Editing a minibinder against an ArsR family regulator

The target is an ArsR family transcriptional regulator from Actinomycetes.

Target sequence: MATYQSGDVWGALADGTRRAIVERLAHGPSAVGELARDLPVSRPAVSQHLKVLKSAGLVRDRAAGTRRVYQLDPTGLQALRADLDRFWAQALTGYAQKIDEAKGES

Starting binder: SKEAEEILKILKEIYESASKNYPKLVKNLKKLKEKAKDDPEAVAIIDKLLAGNEILAKIQEILEERRNQ

Predicted complex (target, then binder):
């Protein structure tokens, strides 16, 4: 699938490695090499996970000489909160509808 | 059912108490999950909410530790 949606923070955090990267970056900015050393994941795999996280708005990067340094994006935390609010609203509506449908059947 | 209506009520109350205290939110969701354990649909909803809120709770904890140093 070549298509992804900006702001789908839930999808980006479905993977356990991506969650570990986010938690590590909460402690401070880090380059790919540092993340790869800290995780049981190759450098190419870390780079791919960071692309997914960046596309979701959870991380941002900057150049520091010849290295790219990644950090949490405050906008990404806001997006996660917004996605959770949407899930709450959808879950409340869907569960309430199911209760109402059960009443209608009797 | 009567149980499902009570679960919905508590879930709404947790939602409406909207707060920056994600560890408390996670604690309340875990308590509701135990109450709702015989309702697979409710458990699935609560588990999704826990996954997201546990991440936020962890990030909030780390950021607060950094602020206090």
């Amino acid at each position: 699938m070549a298509t992804y949606q900006s702001g789908d923070v839930w999808g980006a955090l479905a993977d356990g490695t991506r969650r570990a990267i986010v938690e590590r970056l909460a402690h401070g900015p880090s380059a790919v090499g540092e993340l790869a050393r800290d995780l049981p994941v190759s450098r190419p795999a870390v780079s791919q996970h960071l692309k997914v996280l960046k596309s979701a708005g959870l991380v941002r990067d900057r150049a520091a000489g010849t290295r790219r340094v990644y950090q949490l994006d405050p906008t990404g935390l806001q997006a996660l909160r917004a996605d959770l609010d949407r899930f709450w609203a959808q879950a409340l509506t869907g569960y309430a509808q199911k209760i109402d449908e059960a009443k209608g059947e009797s | 059912s009567k149980e499902a209506e009570e679960i919905l009520k508590i879930l709404k109350e947790i939602y409406e108490s909207a707060s920056k205290n994600y560890p408390k939110l996670v604690k309340n969701l875990k308590k509701l999950k135990e109450k709702a354990k015989d309702d697979p649909e409710a458990v699935a909803i609560i588990d999704k909410l826990l996954a997201g809120n546990e991440i936020l709770a962890k990030i909030q904890e780390i950021l607060e530790e950094r602020r206090n140093q």

Every structure and change in binding described here is computed rather than measured.

1. Problem: Do Lys48Ile and Leu49Trp, in helix 3, weaken the starting binder's predicted binding? Solution: Yes, they do. Originally Leu49 rests against the target's Trp88, and Lys48 grazes its Trp10. The variant has no reliable pose, so crowding by the large tryptophan is only a guess, and neither edit can be singled out.

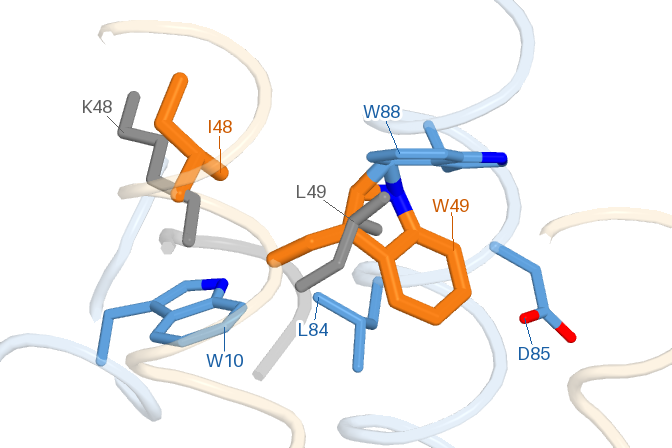
Lys48Ile and Leu49Trp near the target's Trp10 and Trp88, with old side chains gray, new ones orange and target residues blue. Each close-up shows one of several predicted models, with close polar atoms joined by dashes; only those that persist from model to model count as bonds in the text.

2. Problem: Would you estimate that Asn53Tyr and Ile55Val, in helix 3, strengthen, weaken or preserve binding? Solution: They strengthen it, by this estimate, and both are carried forward. Asn53 hardly reaches the target's Leu84 and Trp88, whereas tyrosine packs against both and hydrogen-bonds to Trp88. Val55 keeps isoleucine's contacts with the target's Leu13 and Arg19. The ring plausibly fills unused space, though the edits come as a pair.

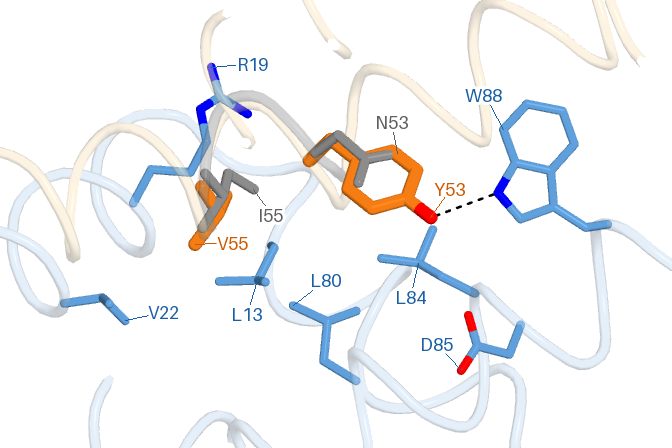
Asn53Tyr and Ile55Val with the target's Leu13, Arg19, Leu84 and Trp88.

3. Problem: A colleague expects Leu56Phe, in helix 3, to bind more poorly than the best design so far. Does the prediction agree? Solution: Yes, it does. Leucine touches the target's Leu80 and Arg81, and phenylalanine adds Leu77 and Leu84. However, the binder's Tyr53 loses its hydrogen bond to the target's Trp88, suggesting that the extra bulk disturbs a neighbor.

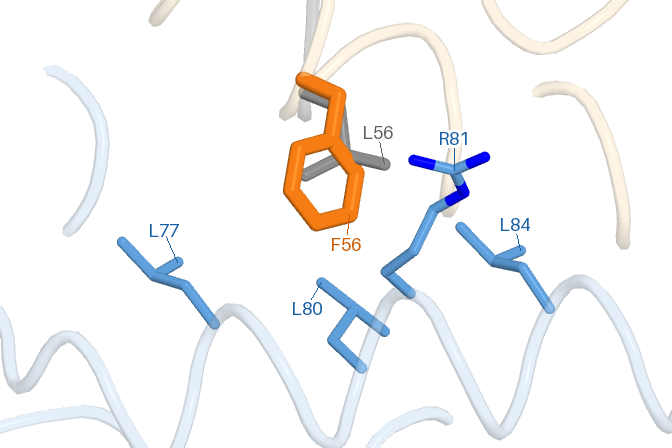
Leu56Phe with the target's Leu77, Leu80, Arg81 and Leu84.

4. Problem: Does Tyr53Lys make for a weaker binder in the model? Solution: Yes, a far weaker one. Tyrosine packs against the target's Leu84 and Trp88, hydrogen-bonding to the latter; with lysine, no dependable pose emerges. A flexible, charged side chain is probably a poor substitute for a ring on this nonpolar patch.

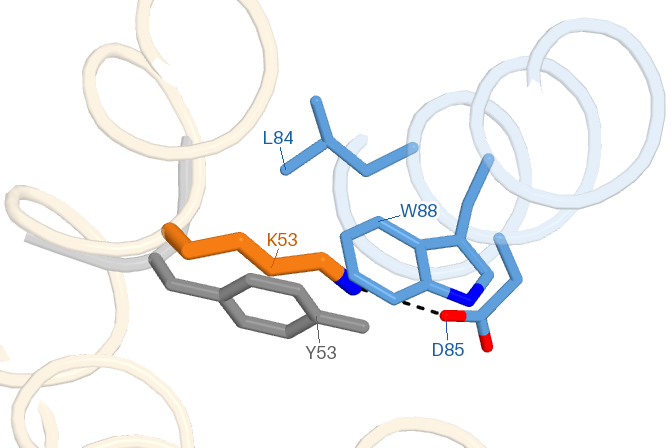
Tyr53Lys with the target's Leu84, Asp85 and Trp88.

5. Problem: What is your estimate for Leu8Val in helix 1 together with Ala42Gln in helix 3? Solution: Predicted binding weakens greatly. Leu8 lies against the target's Tyr95, Ala96 and Ile99, and Ala42 also meets Tyr95. Valine may fall short, or glutamine may not fit, but the pose is too uncertain to tell.

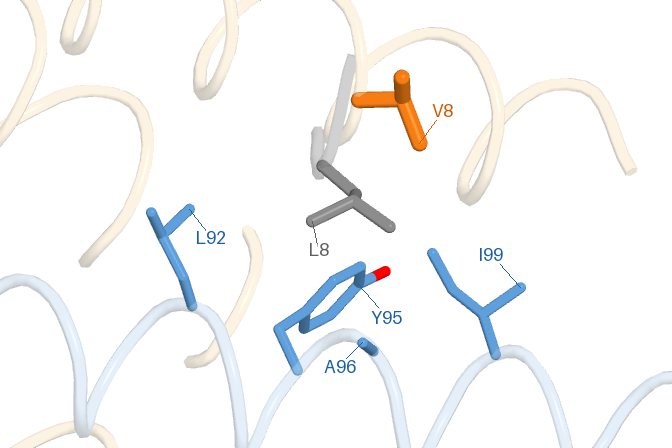
Leu8Val with the target's Leu92, Tyr95, Ala96 and Ile99.

6. Problem: Is it true that Leu11Arg in helix 1, with Leu63Asn in helix 3, should bind more poorly than the best design so far? Solution: Yes, much more poorly, as computed. Leu11 packs against the target's Trp88 and Leu92; arginine keeps Trp88, loses Leu92 and hydrogen-bonds to Thr93. Other helix 1 contacts rearrange, while binder position 63 only brushes the target's Ala26 either way. Charge on a nonpolar face is the likelier cause, though it is not tested alone.

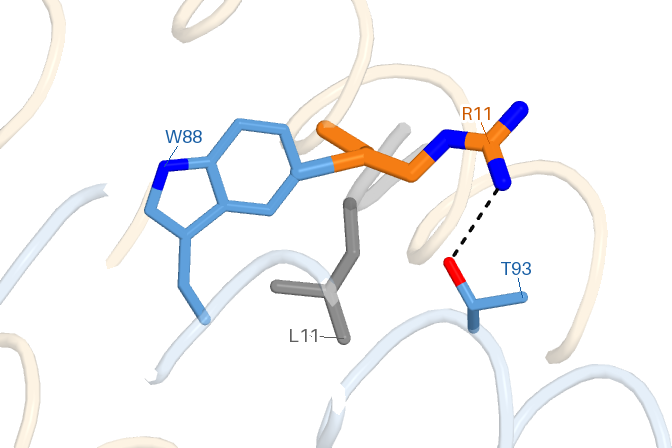
Leu11Arg with the target's Trp88 and Thr93, the old binder superimposed on the new pose.

7. Problem: Do Gly52Ile and Leu63Gln, in helix 3, weaken predicted binding? Solution: No, they strengthen it, and both are kept. Gly52 scarcely meets the target's Trp10, Leu80 and Leu84, whereas isoleucine packs against Trp10 and Leu13, plausibly filling a nonpolar hollow. Position 63 stays peripheral, with glutamine skimming the target's Ala26 and Leu72. Elsewhere, the binder's Asp39 loses its hydrogen bond to the target's Tyr95. This pairing cannot apportion the gain.

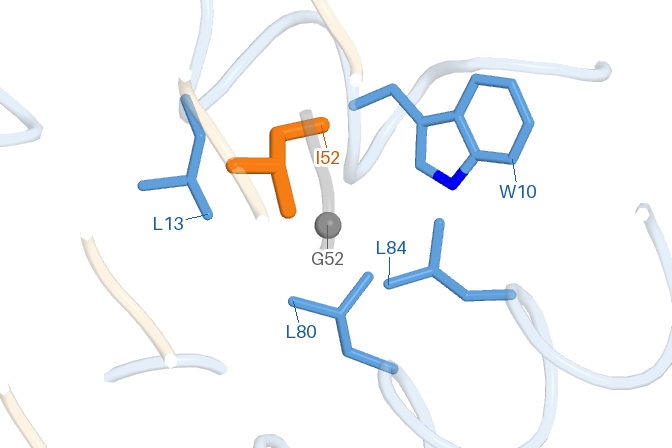
Gly52Ile with the target's Trp10, Leu13, Leu80 and Leu84.

8. Problem: Should Ile14Phe, in helix 1, strengthen, weaken or preserve binding? Solution: It weakens it, by this estimate. Isoleucine sits against the target's Trp88, but the larger phenylalanine makes only glancing contact, and the binder's Leu29 also loses its packing there. Shape seems to matter more than size.

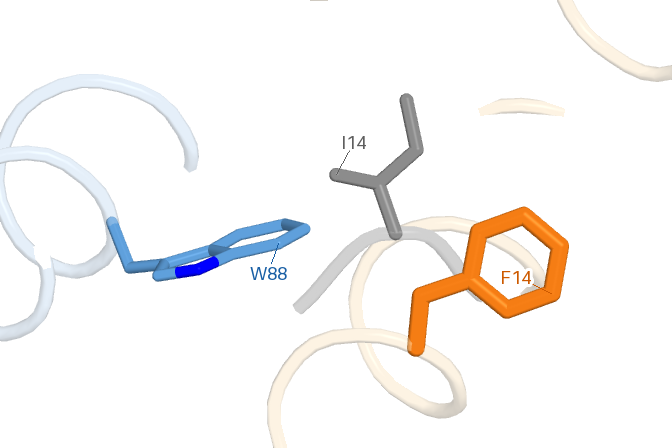
Ile14Phe beside the target's Trp88.

9. Problem: Suppose a colleague predicts poorer binding for Ala51Ile, in helix 3. Would you agree? Solution: The variant is predicted to bind more strongly and becomes the best design so far. Alanine touches the target's Arg19, while isoleucine packs against Trp10 and Leu13, probably burying more nonpolar surface. Hydrogen bonds also form from the binder's Tyr15 and Asp39 to the target's Asp85 and Tyr95, respectively, and may contribute.

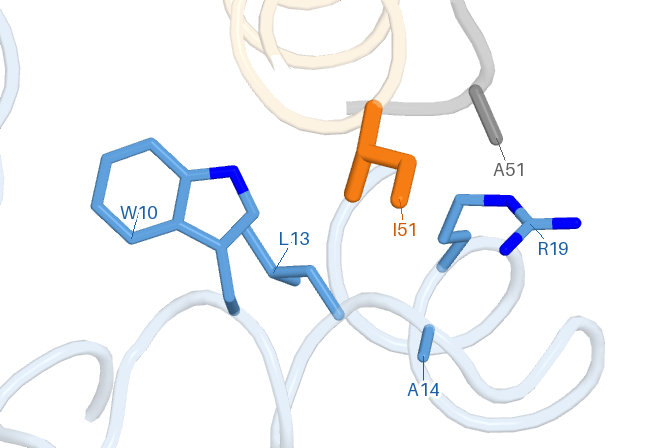
Ala51Ile with the target's Trp10, Leu13, Ala14 and Arg19.

10. Problem: Do Ile52Gly and Arg66Lys, in helix 3, give a weaker binder in the model? Solution: Yes, weaker. Ile52 now nestles among the target's Val9, Trp10, Leu13, Leu80 and Leu84; glycine retains only faint contact with the last two. Lys66 preserves arginine's hydrogen bond to the backbone of the target's His27, so the emptied hollow is the more likely cause.

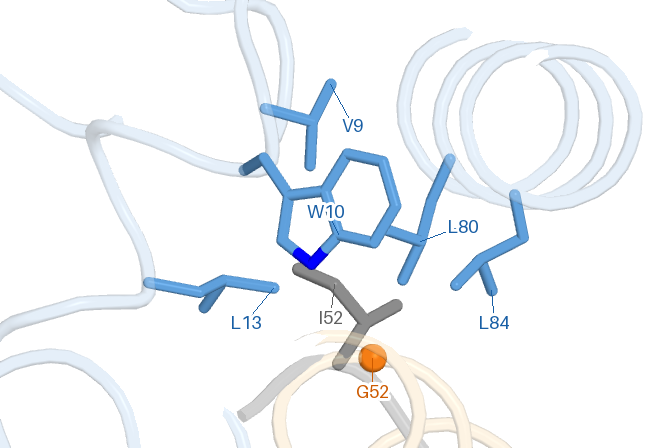
Ile52Gly with the target's Val9, Trp10, Leu13, Leu80 and Leu84.

11. Problem: How would you estimate the effect of Glu5Leu in helix 1 with Lys58Asp in helix 3? Solution: Predicted binding is about the same, and neither edit is kept. Leu5 still touches the target's Ile99 but gives up glutamate's salt bridge to Lys103. Asp58, like lysine, meets the target's Glu23, now bringing like charges together. These charges may matter little, perhaps because water screens them.

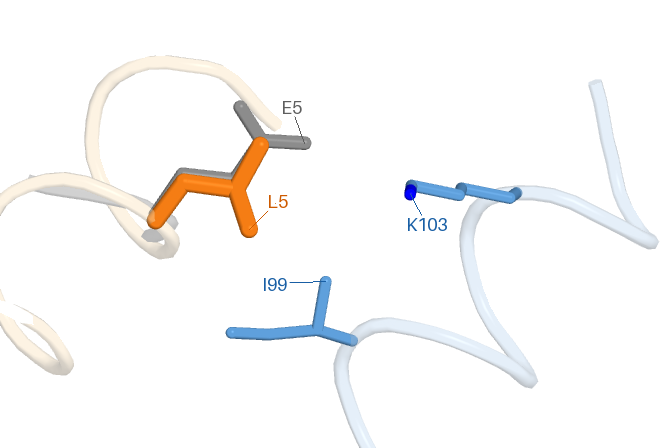
Glu5Leu with the target's Ile99 and Lys103.

12. Problem: Is a colleague justified in expecting poorer binding from Leu8Val with Leu49Asp? Solution: Yes, predicted binding is far poorer. Val8 keeps the target's Tyr95 and Ile99 but loses Ala96. Asp49 abandons leucine's packing against the target's Phe87 and Trp88 and hydrogen-bonds to its Tyr4. A carboxylate probably suits that aromatic surface badly, but Leu8Val also appears in variant 5 and may share the blame.

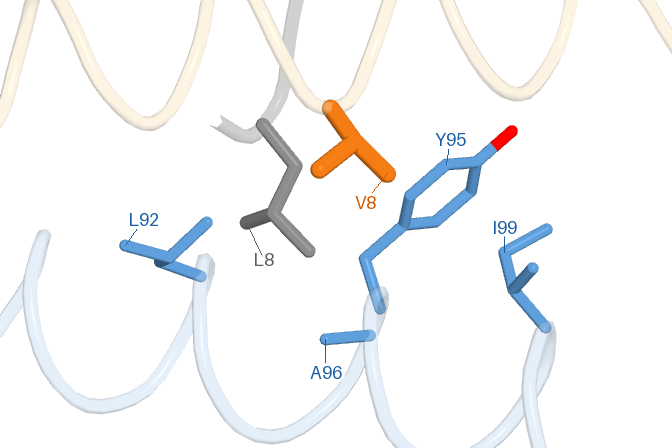
Leu8Val with the target's Leu92, Tyr95, Ala96 and Ile99.

13. Problem: Does Leu49Trp alone weaken predicted binding? Solution: Yes, greatly. Tryptophan meets the target's Phe87 and Trp88 just as leucine does, so these contacts do not explain the loss. Elsewhere, the binder's Tyr15 and Asp39 lose their hydrogen bonds, and its Leu11 leaves the target's Leu92. The bulky ring may push the binder out of register.

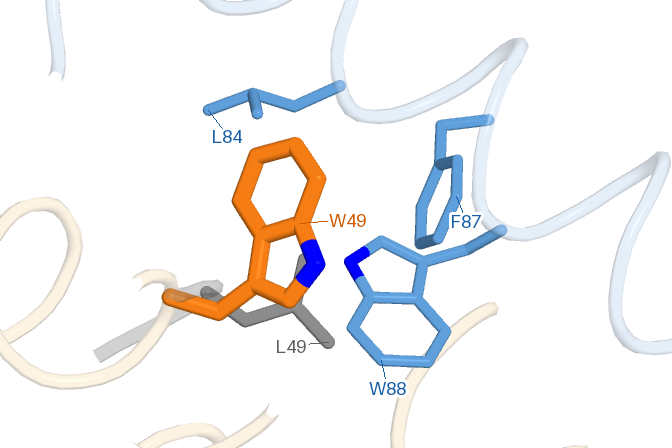
Leu49Trp with the target's Leu84, Phe87 and Trp88, the old binder superimposed on the new pose.

14. Problem: Would you expect Ile52Val to strengthen, weaken or preserve binding? Solution: It preserves it, by this estimate, and isoleucine stays. Valine loses the target's Val9 and Leu13 but holds Trp10, Leu80 and Leu84. A smaller branched side chain apparently fills enough of the hollow.

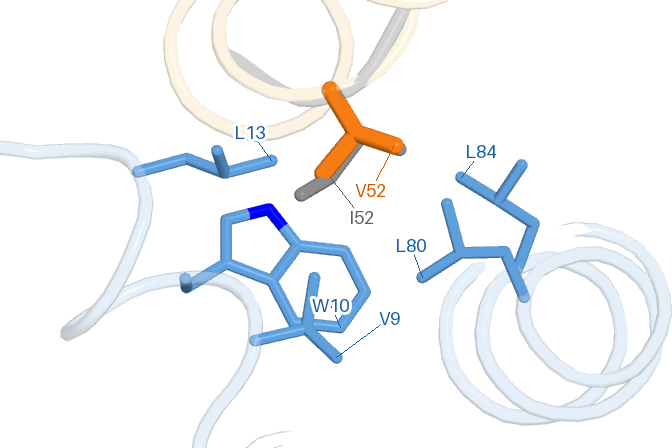
Ile52Val with the target's Val9, Trp10, Leu13, Leu80 and Leu84.

15. Problem: Is it true that Ala4Gly, early in helix 1, should bind more poorly than the best design so far? Solution: No, computed binding is comparable, and the edit is not adopted. Alanine's methyl group rests on the target's Tyr95 and Ile99, which glycine hardly reaches. That small contact seems dispensable.

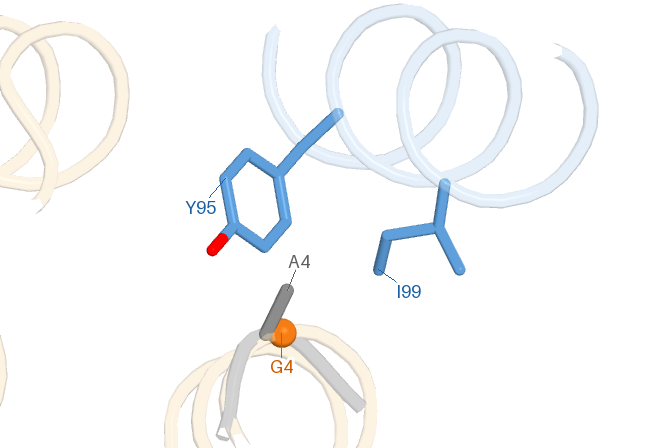
Ala4Gly with the target's Tyr95 and Ile99.

16. Problem: Do Tyr15Leu in helix 1 and Tyr22Asn in helix 2 weaken the binder's predicted grip? Solution: Yes, they do. Leu15 keeps the target's Trp88 and adds Ala89, but cannot make tyrosine's hydrogen bond to Asp85. Tyr22 only grazes the target's Arg81, and asparagine makes no lasting contact. The binder's Asp39 also lets go of the target's Tyr95. The missing hydrogen bonds may matter, but neither edit is isolated.

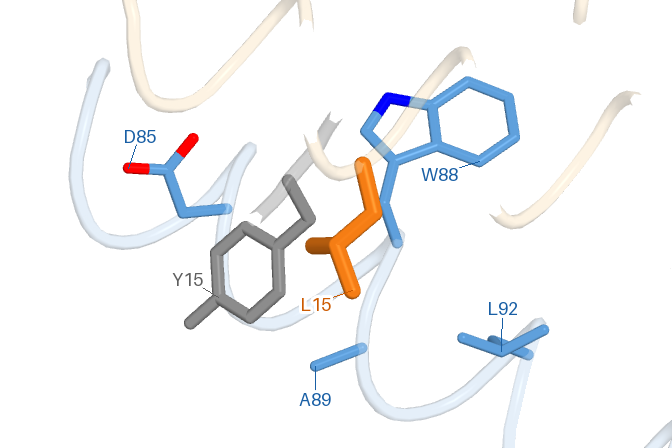
Tyr15Leu with the target's Asp85, Trp88, Ala89 and Leu92.

17. Problem: What is your estimate for Arg66Lys by itself? Solution: Predicted binding is essentially preserved, and arginine stays. Both side chains hydrogen-bond to the backbone of the target's His27, so either donor appears adequate. This points to Ile52Gly as the source of the loss in variant 10.

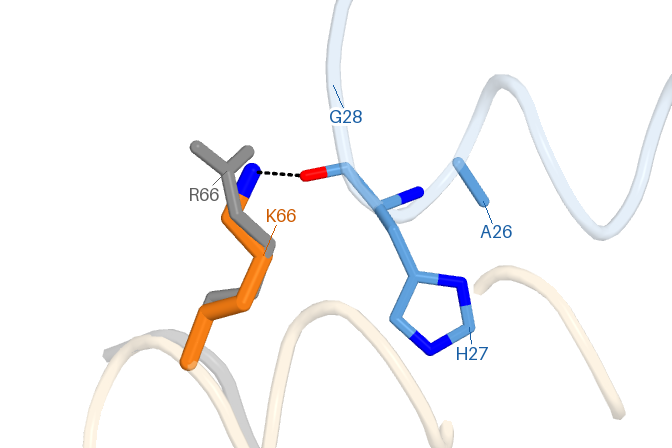
Arg66Lys with the target's Ala26, His27 and Gly28.

18. Problem: A colleague thinks Leu29Phe, in helix 2, will bind more poorly. Does the model concur? Solution: Yes, predicted binding falls. Phenylalanine packs against the target's Trp88, which leucine only skims in this design. However, the binder's Leu11 loses the target's Leu92, and its Tyr15 loses the hydrogen bond to Asp85. The new contact seems to come at the expense of helix 1.

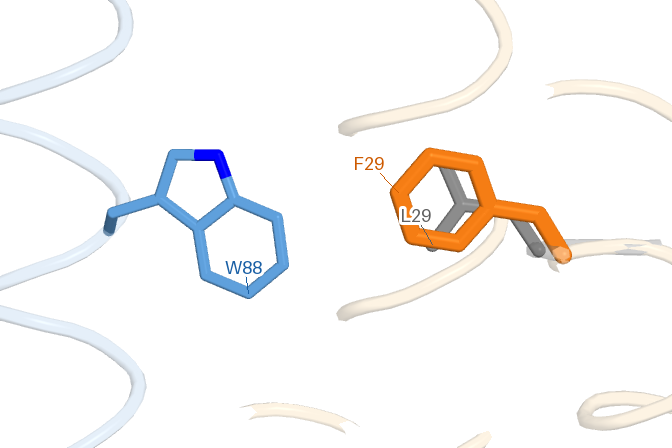
Leu29Phe beside the target's Trp88.

19. Problem: Do Asp38Asn, in the loop before helix 3, and Ile52Ala weaken predicted binding? Solution: Yes, they do. Neither residue at binder position 38 consistently touches the target. Ala52 keeps the target's Leu80 and Leu84 but loses Val9, Trp10 and Leu13. Alanine is probably too small, since valine, which still reaches Trp10, is tolerated.

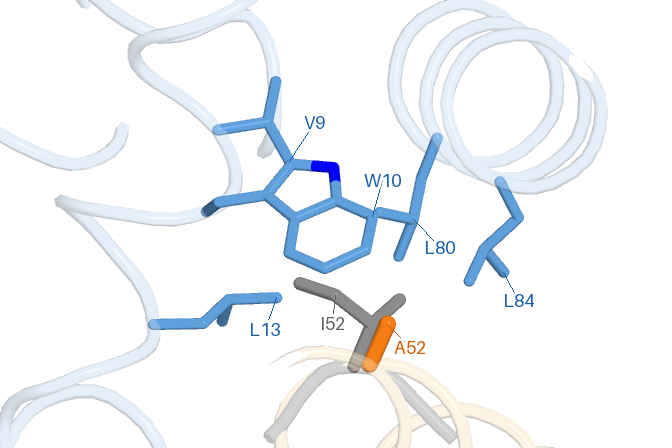
Ile52Ala with the target's Val9, Trp10, Leu13, Leu80 and Leu84.

The best design overall is variant 9, carrying Ala51Ile, Gly52Ile, Asn53Tyr, Ile55Val and Leu63Gln. It is predicted to bind far better than the starting binder, with a confidently modelled interface.

Final binder: SKEAEEILKILKEIYESASKNYPKLVKNLKKLKEKAKDDPEAVAIIDKLLIIYEVLAKIQEIQEERRNQ

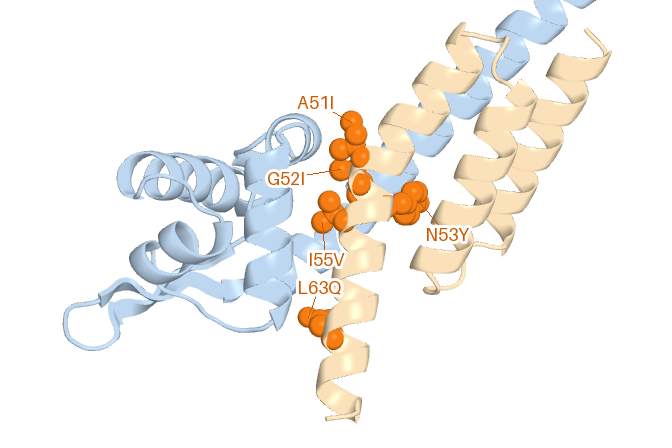
The whole final complex, with the target pale blue, the binder pale orange and side chains that differ from the start as orange spheres.

What does this target want from a binder? The predictions favor well-fitted nonpolar side chains along helix 3: isoleucine at binder position 51 against the target's Trp10 and Leu13, and isoleucine or valine at 52 between its Trp10, Leu80 and Leu84. They favor tyrosine at 53, packing against and hydrogen-bonding to the target's Trp88, and leucine at 49 and 56.

In helix 1, they favor keeping Leu8, Leu11 and Ile14 against the target helix bearing Trp88, Leu92 and Tyr95, along with Tyr15 and its hydrogen bond to the target's Asp85. Of these, only Ile14 is tested alone. Binder positions 4, 5, 58 and 66 appear more forgiving.

The predictions argue against charge at binder position 53, and probably at 11 and 49, against shrinking 52 to alanine or glycine, and against the larger aromatic rings tried at 14, 29, 49 and 56. Added bulk seems to help where there is room for it, and to hurt where it disturbs contacts already in place.